# Antibody changes against a Caulobacter MmcQ/YjbR family protein

The starting design is an antibody Fv, a heavy chain (HC) paired with a light chain (LC), modelled against an MmcQ/YjbR family DNA-binding protein from Caulobacter.

Target sequence: MTPEAFRKLVLSFPRAREREVLGTREYRVRDRAFATWGWPQDGWITVKVPASEQEAFIRRYAACQSIPGRPGVMRLYLADVEENDIRPVVDAAWKLAVALD

Starting design: VH: DVQLQESGPSLVKPSQTLSLTCSVTGDSSTLSYYSWIRKFPGNRLEYMGYVSSSGETYYNPSLKSRISITRDTSKNQYYLDLNSVTTEDTATYYCANSGAGYWGQGTLVTVSA VL: DIVLTQSPATLSVTPGNSVSLSCRASQSLDDKLHWYQQKSHESPRLLIKAVAFRESGIPSRFSGSGSGTDFTLSINSVETEDFGMYFCQQSRSDPFTFGGGTKLEIK

This is the structural model for those sequences.
């Protein structure tokens, strides 16, 4: 999917806001970033889910990769991602950000 | 290559408005944020605020209603206005492109009677 | 506001030796901690973002580590061009804040 499609998807969640920090687009509920674009590098996204749910998402979606030392954070190469596959992952991330807010 | 340059007065009297311009040349992204940051005597840095490519702004609460950050996309210029300055506003003022982490050369502004 | 405390304030080193610069946050930052270098008569330059991600063109002798509230910038085998000021900056919460800096100087 395109960066603009991802942006529209993430911003469709209640209270989600975009904040650009040093070339990374962060998607936050208040101070809780639940998704990014452009990290660790251009073309990549990250999504932060509960650590207990991470393994299930990785088994279900081949595009999800863990990041060493970052429990609950998964990275995906956005060009290889379909919206219907990532939407449940983004929803879980958004729920976590709202719960911790 | 993105290049940033601050311009404006080097001396401002107390109670006046400090007005600076950031001129940007080179390639810039539609998602680029432009920020104003100042460095006080003694090496203390303060993030003043930003304007986004869509025109959204953020201002440091410490500056509240004194600060305004605006843009002119046709000129590729970004502006800082700081009202009601005091000697405590004496600093080197930088504009910065957040997308590439580039800073302008900085301009020293002295607030003195 | 999140307070960043950098230590030491001044660090004297002989070129060729390695150093570590500390940045401690008043609350957890996750990975929202960044490092800048400012040499004499120059503007700040981004070295490392997100704790450990080295910017393009930054020598591999610079590395970052840490998590939560404690972060470190390491310079392996300091070179003469490395002398200057180093600042940490957080982007976890608005307003963004900077540490007070560490001056790296020749011993």
């Amino acid at each position: 999917m395109t960066p603009e499609a991802f942006r529209k998807l993430v911003l469709s969640f209640p209270r989600a806001r975009e904040r650009e920090v040093l070339g990374t687009r962060e998607y936050r509920v208040r101070d809780r970033a639940f998704a990014t674009w452009g990290w660790p590098q251009d073309g990549w996204i990250t999504v932060k889910v509960p650590a207990s749910e991470q393994e299930a998402f990785i088994r279900r979606y081949a595009a999800c990769q863990s990041i060493p030392g970052r429990p609950g954070v998964m990275r995906l190469y956005l060009a290889d991602v379909e919206e219907n596959d990532i939407r449940p992952v983004v929803d879980a991330a958004w729920k976590l950000a709202v719960a911790l807010d | 290559d993105v290049q940033l340059q601050e311009s404006g007065p080097s001396l401002v009297k107390p109670s006046q408005t400090l007005s600076l311009t950031c001129s940007v040349t080179g390639d810039s992204s539609t998602l680029s944020y432009y920020s104003w940051i100042r460095k006080f005597p003694g090496n203390r840095l303060e993030y003043m605020g930003y304007v986004s490519s869509s025109g959204e702004t953020y201002y440091n609460p410490s500056l509240k209603s004194r600060i305004s950050i605006t843009r002119d996309t046709s000129k590729n210029q970004y502006y800082l206005d700081l009202n009601s300055v005091t000697t405590e506003d004496t600093a080197t003022y930088y504009c910065a492109n957040s997308g590439a982490g580039y800073w302008g050369q900085g301009t020293l502004v002295t607030v003195s009677a | 506001d999140i307070v960043l405390t950098q230590s030491p304030a001044t660090l004297s080193v002989t070129p060729g030796n390695s150093v570590s610069l500390s940045c401690r946050a008043s609350q957890s930052l996750d990975d929202k901690l960044h490092w800048y270098q400012q040499k004499s008569h120059e503007s700040p330059r981004l070295l490392i973002k997100a704790v450990a991600f080295r910017e393009s063109g930054i020598p591999s002798r610079f590395s970052g580590s840490g998590s939560g509230t404690d972060f470190t910038l390491s310079i392996n085998s300091v070179e003469t061009e490395d002398f200057g000021m180093y600042f940490c900056q957080q982007s976890r919460s608005d307003p963004f804040t900077f540490g007070g800096g560490t001056k790296l100087e020749i011993k």

Numbering runs sequentially along each chain, and residues without HC or LC belong to the target. All structures and binding effects here are calculated, not measured.

The Fv sits over a target strand and loop running from Arg19 to Gly23. HC Tyr33 lies against Glu20, HC Tyr50 against Arg19, and LC His34 and LC Leu46 against Leu22. Salt bridges include LC Asp94 with Arg19, LC Lys32 with Glu26, and LC Asp31 with Arg70.

Each trial alters the template, the best design so far, and its changes carry forward only if the variant becomes the new template.

## Trial 1

What follows from changing HC Tyr33 to Lys and LC Ser91 to Arg?

Result: Predicted affinity decreases sharply. HC Tyr33 lies against Glu20 in the template, while LC Ser91 touches Val21 and bonds through its backbone to Arg28. The variant has no reliable pose. Long, positive side chains may suit this arginine-rich surface poorly.

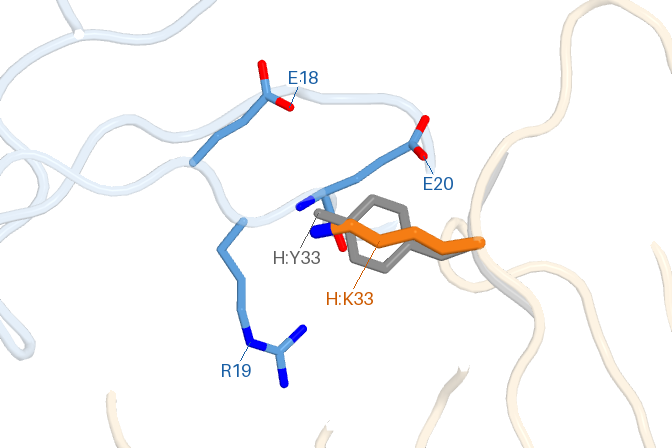
HC Tyr33 to Lys near Glu18, Arg19 and Glu20, overlaid on the earlier pose, with the old side chain gray, the new orange and target residues blue. In every panel, a dashed line is a polar contact in that particular model; the text counts only contacts that most of the models share.

## Trial 2

How do LC Lys32 to Tyr and LC Arg92 to Glu affect binding?

Result: The pair is predicted to impair binding severely, and no dependable pose emerges. Tyrosine cannot keep the salt bridge to Glu26. Glutamate might relieve the like-charge pairing of LC Arg92 with Arg32, but that arginine also bonds to the backbone of Asp31, an acidic neighbor.

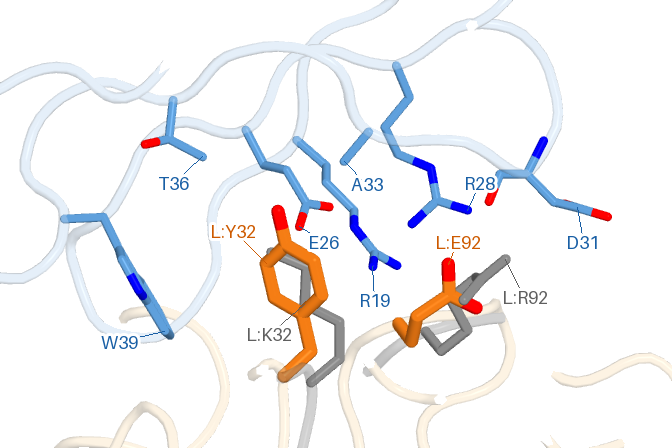
LC Lys32 to Tyr and LC Arg92 to Glu, with Glu26, Arg28 and Asp31.

## Trial 3

What happens with LC Asp94 to Asn?

Result: The variant is predicted to bind far more weakly. Its placement is uncertain. Asparagine keeps the shape of aspartate without the charge, suggesting that the salt bridge to Arg19 anchors the complex.

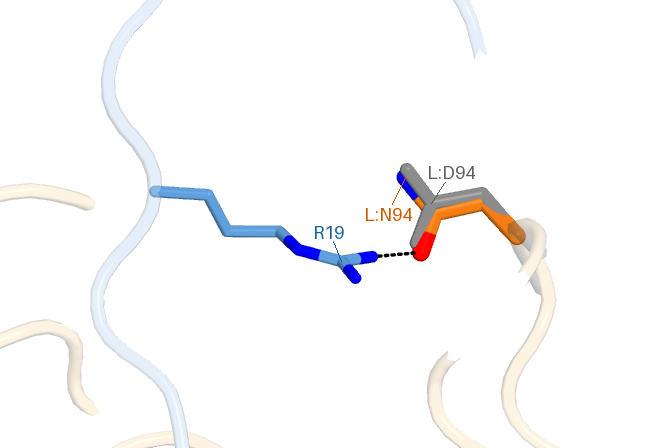
LC Asp94 to Asn beside Arg19.

## Trial 4

How does HC Leu31 to Lys fare?

Result: Predicted affinity increases, and this becomes the template. In CDR-H1, leucine only grazes Glu20 and Arg25, whereas lysine bonds to Arg25 through its own backbone. LC Asp94 also gains a salt bridge to Arg17. Neither contact uses the lysine's charge, so the benefit may come from a shift in fit.

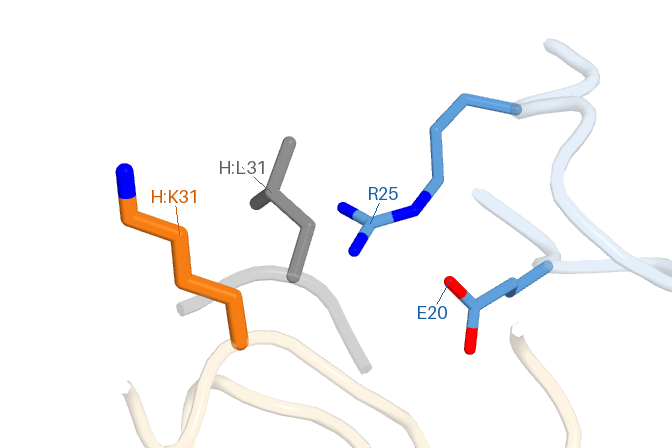
HC Leu31 to Lys near Glu20 and Arg25.

## Trial 5

What is the effect of HC Tyr50 to Ile with LC Phe53 to Tyr?

Result: The predicted effect is negative. Both CDR2 positions loosen: isoleucine scarcely reaches Arg19, where the ring rested, and the new tyrosine gives up phenylalanine's contact with Trp39. HC Tyr58 moves against Arg19, apparently without compensating.

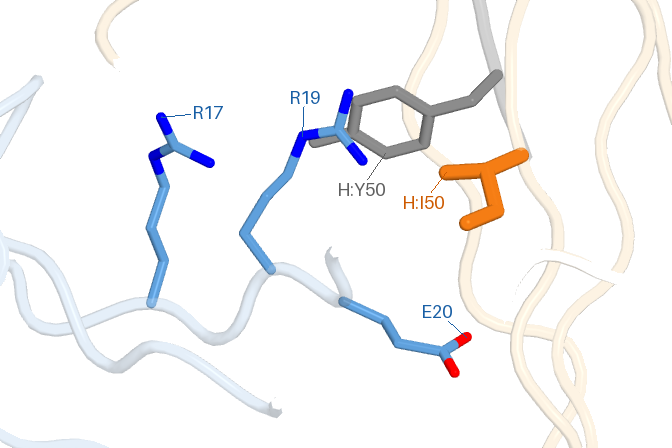
HC Tyr50 to Ile near Arg17, Arg19 and Glu20.

## Trial 6

What do HC Gly101 to Leu and LC Phe96 to Trp do together?

Result: Predicted affinity is essentially unchanged, so the template stays. Leucine adds hydrophobic contact with Leu22, and tryptophan covers Arg19 and Val21 as phenylalanine does. Lost hydrogen bonds, from HC Tyr47 to Arg19 and HC Gly99 to Glu20, may offset the added packing.

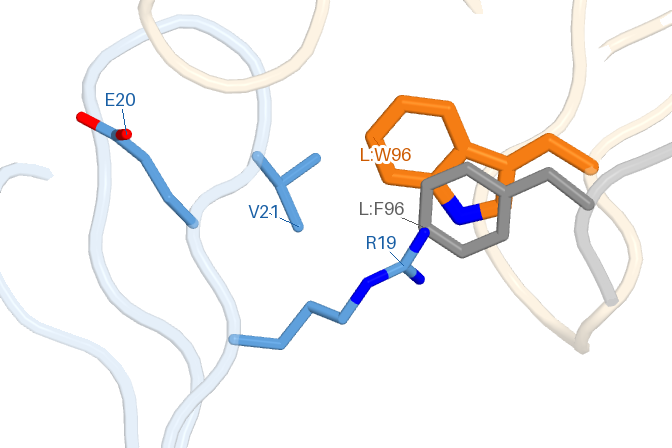
LC Phe96 to Trp with Arg19, Glu20 and Val21.

## Trial 7

How does the design respond to HC Lys31 to Trp and LC Phe96 to Thr?

Result: The pair is strongly disfavored by the calculation. No trustworthy pose remains. Tryptophan may crowd the backbone bond to Arg25, or threonine may be too small to cover Arg19 and Val21.

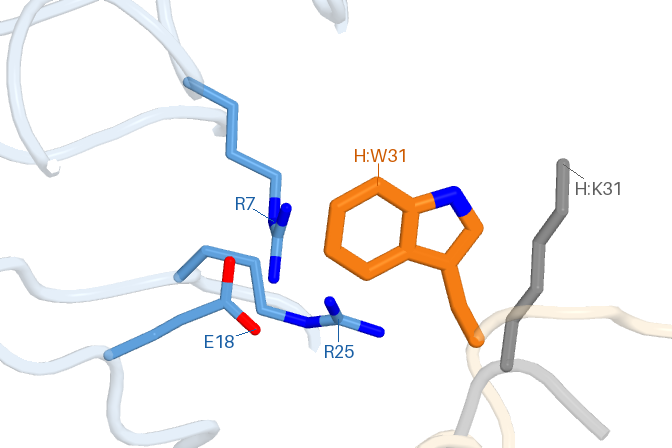
HC Lys31 to Trp near Arg7, Glu18 and Arg25, overlaid on the earlier pose.

## Trial 8

What does LC Asp94 to Lys do?

Result: Predicted affinity decreases steeply. The template's aspartate bridges Arg17 and Arg19, despite lying near Asp31. The variant cannot be placed with confidence, plausibly because lysine turns attraction to those arginines into repulsion.

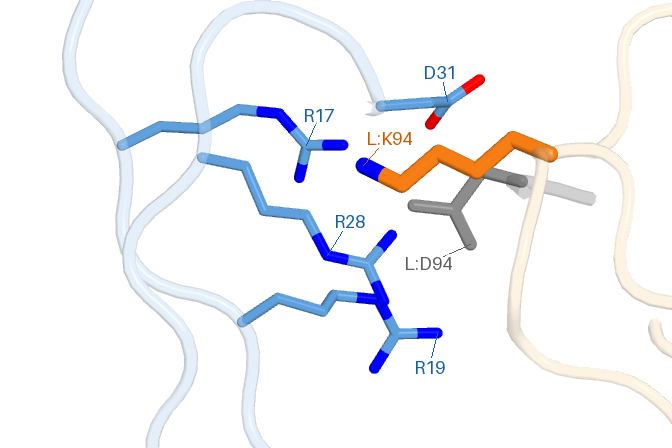
LC Asp94 to Lys near Arg17, Arg19, Arg28 and Asp31, overlaid on the earlier pose.

## Trial 9

And what about LC Asp94 to Leu?

Result: This variant is predicted to bind much more weakly. It adopts a different pose, with leucine making no lasting target contact. Asparagine, lysine and leucine all lack a negative charge, which appears to be what this position needs.

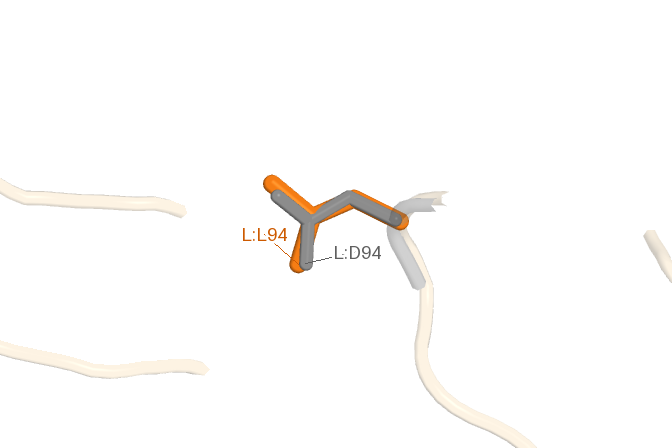
LC Asp94 to Leu, with the old binder overlaid on the new pose and no target residue close enough to draw.

## Trial 10

What comes of HC Ser53 to Tyr with HC Gly101 to Leu?

Result: The pair is predicted to improve binding and becomes the template. Serine hardly reaches the target, but tyrosine lies against Glu18 and Arg25 and hydrogen-bonds to Arg7 and Glu18. Leucine again meets Leu22. The tyrosine's reach is a plausible explanation, though neither change is tested alone.

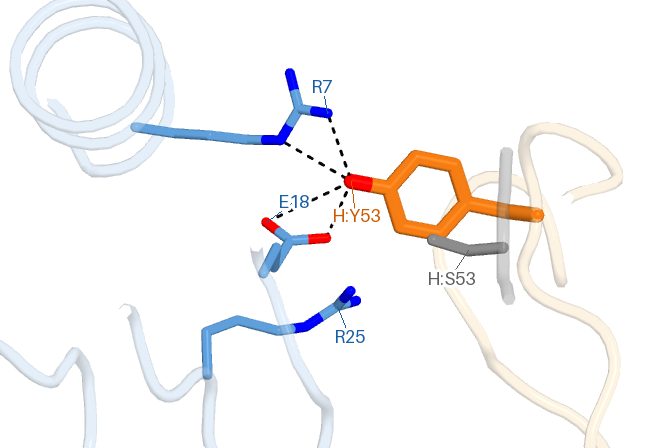
HC Ser53 to Tyr with Arg7, Glu18 and Arg25.

## Trial 11

How do HC Tyr53 to Asn and HC Gly99 to Phe compare with the template?

Result: Predicted affinity decreases. The shorter asparagine loses the contacts with Arg7, Glu18 and Arg25. Phenylalanine lies along Arg19, Glu20 and Val21 but gives up glycine's backbone bond to Leu22, and HC Tyr33 loses contacts too.

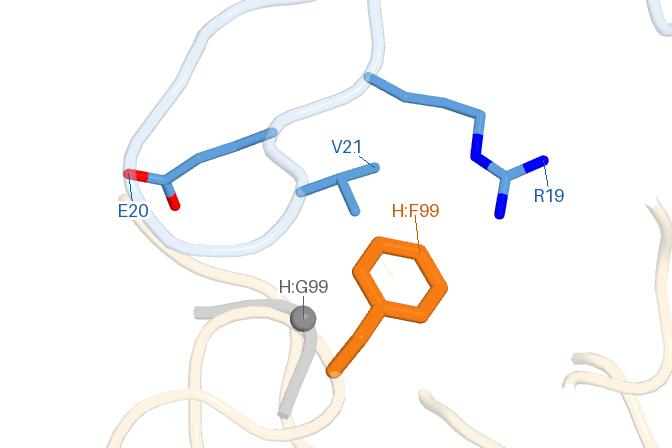
HC Gly99 to Phe near Arg19, Glu20 and Val21, with the old binder overlaid on the new pose.

## Trial 12

What happens with HC Ser98 to Gly and LC Phe96 to Tyr?

Result: The predicted effect is neutral, and the template stays. Glycine keeps the bonds to Leu22 and Gly23, which use only backbone atoms. Tyrosine sits more loosely on Arg19 and Val21, perhaps balanced by new packing against Arg70 and Trp39 elsewhere.

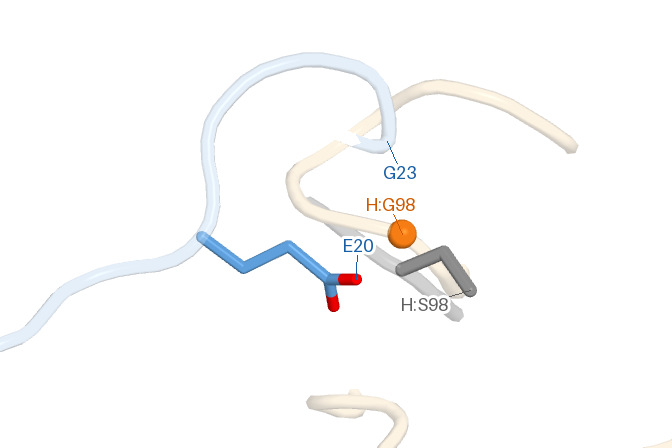
HC Ser98 to Gly near Glu20 and Gly23.

## Trial 13

What is the outcome of HC Tyr33 to Lys with HC Ser98 to Gly?

Result: Together they are predicted to impair binding greatly. Lysine holds Glu20 but loses the tyrosine's bonds to Glu18 and its packing on Arg19. Glycine bonds to Leu22 but not Gly23, and HC Tyr53 releases Arg7.

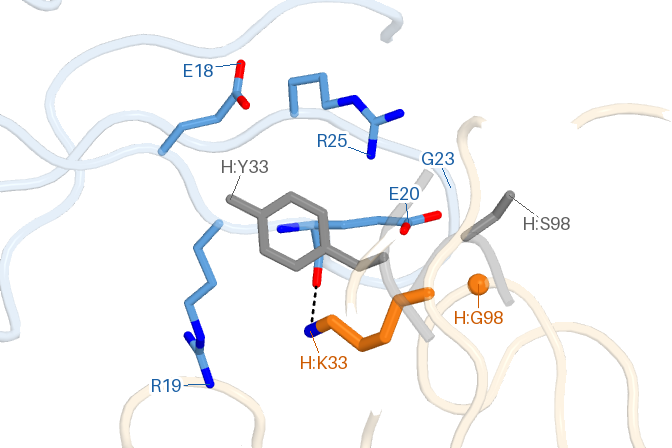
HC Tyr33 to Lys and HC Ser98 to Gly, with Glu18, Arg19, Glu20, Gly23 and Arg25.

## Trial 14

How do HC Tyr33 to Asn and LC Asp31 to Ser fare?

Result: The variant is predicted to bind more weakly. Asparagine retains Glu20 but not Glu18 or Arg19, while serine loses the salt bridge to Arg70. Either loss could be responsible.

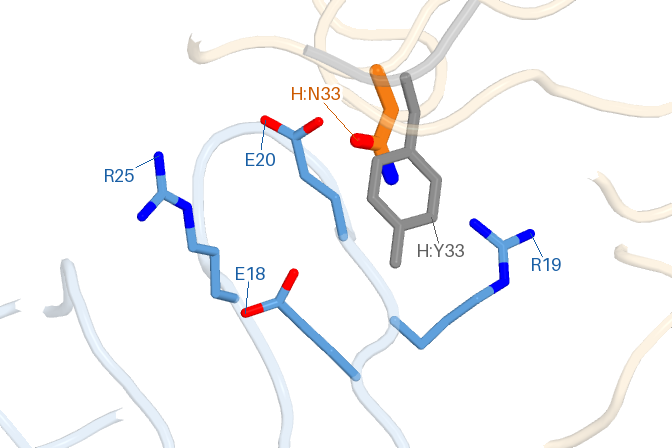
HC Tyr33 to Asn near Glu18, Arg19, Glu20 and Arg25.

## Trial 15

What follows from HC Gly99 to Asn with LC Ser93 to His?

Result: Predicted affinity holds about level, so neither is kept. Asparagine preserves the Leu22 bond and adds one to the Glu20 backbone, but histidine loses serine's bond to Asp31. Gains and losses may cancel.

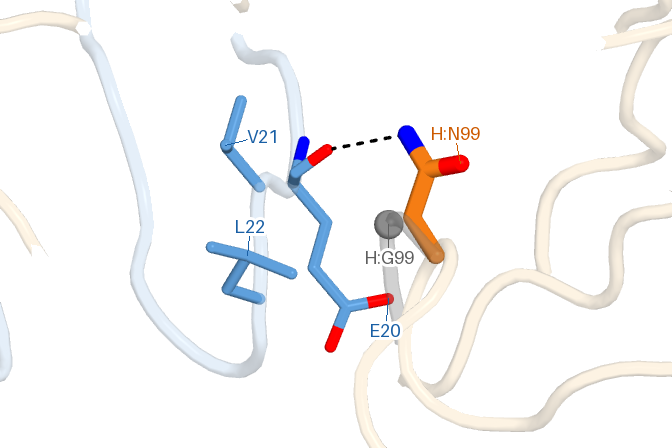
HC Gly99 to Asn with Glu20, Val21 and Leu22.

## Trial 16

What does HC Tyr33 to Lys do alone?

Result: The predicted effect is strongly negative. Lysine again keeps Glu20 and loses Glu18, and it places a positive charge near Arg19, where the ring rested. HC Tyr53 also loses Arg7 and Arg25. This change alone could account for the outcomes of trials 1 and 13.

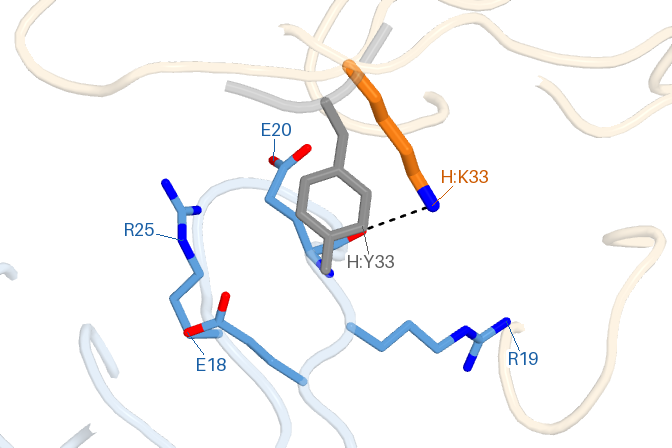
HC Tyr33 to Lys near Glu18, Arg19, Glu20 and Arg25.

## Trial 17

What is the effect of HC Tyr33 to Thr with LC Phe96 to Tyr?

Result: The calculation disfavors the pair. Threonine bonds to Glu20 but misses Glu18 and Arg19. The new tyrosine hydrogen-bonds to Arg19 but leaves Val21. Every replacement tried for HC Tyr33 seems to lack its reach along the strand.

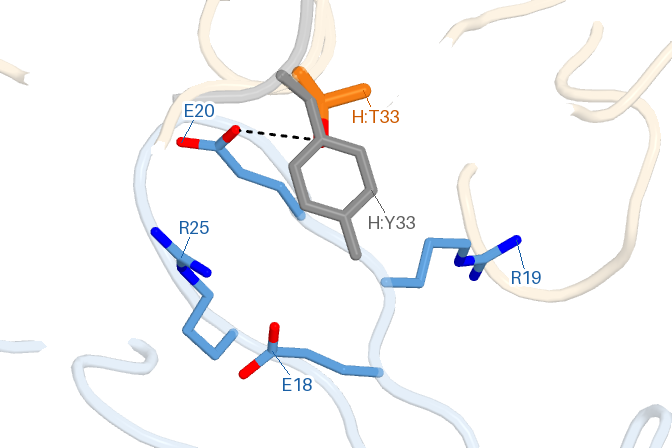
HC Tyr33 to Thr near Glu18, Arg19, Glu20 and Arg25.

## Trial 18

What happens with HC Gly99 to Ser and LC Phe53 to Tyr?

Result: The variant is predicted to bind more tightly and becomes the template. Serine trades the Leu22 backbone bond for hydrogen bonds to Arg19 and the Glu20 backbone, and HC Tyr47 regains Arg19. Tyrosine rests on Trp39, which phenylalanine no longer holds in the preceding template. It misses Trp39 in trial 5, so that contact seems to depend on context.

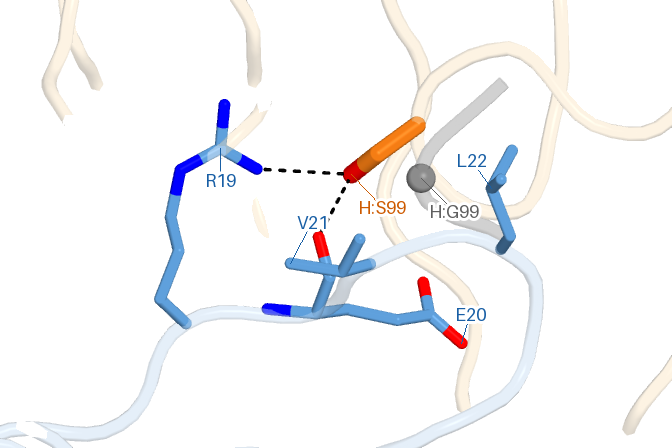
HC Gly99 to Ser with Arg19, Glu20, Val21 and Leu22.

## What this target wants

The best design comes from trial 18 and is predicted to bind far more tightly than the start, with a confidently modelled interface. It carries HC Lys31, HC Tyr53, HC Ser99, HC Leu101 and LC Tyr53.

Final design: VH: DVQLQESGPSLVKPSQTLSLTCSVTGDSSTKSYYSWIRKFPGNRLEYMGYVSYSGETYYNPSLKSRISITRDTSKNQYYLDLNSVTTEDTATYYCANSSALYWGQGTLVTVSA VL: DIVLTQSPATLSVTPGNSVSLSCRASQSLDDKLHWYQQKSHESPRLLIKAVAYRESGIPSRFSGSGSGTDFTLSINSVETEDFGMYFCQQSRSDPFTFGGGTKLEIK

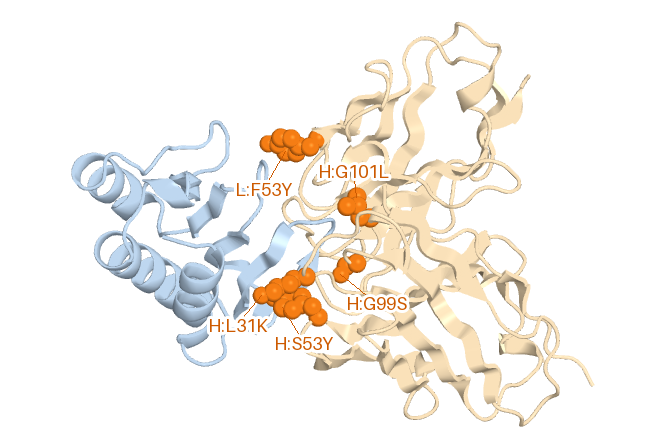
The final complex, with the target pale blue, the binder pale orange and side chains that differ from the start as orange spheres.

The predictions most clearly favor an acidic side chain at LC 94, facing Arg17 and Arg19, and tyrosine at HC 33, spanning Glu18 to Glu20. Lysine is preferred over leucine at HC 31.

Paired changes give less certain support for tyrosine at HC 53, a small polar residue at HC 99, leucine at HC 101 against Leu22, and aromatic rings at HC 50, LC 53 and LC 96. They also suggest keeping LC Asp31 opposite Arg70 and LC Lys32 opposite Glu26.

Above all, the predictions argue against removing the negative charge at LC 94 or putting lysine at HC 33, both beside the target's Arg19.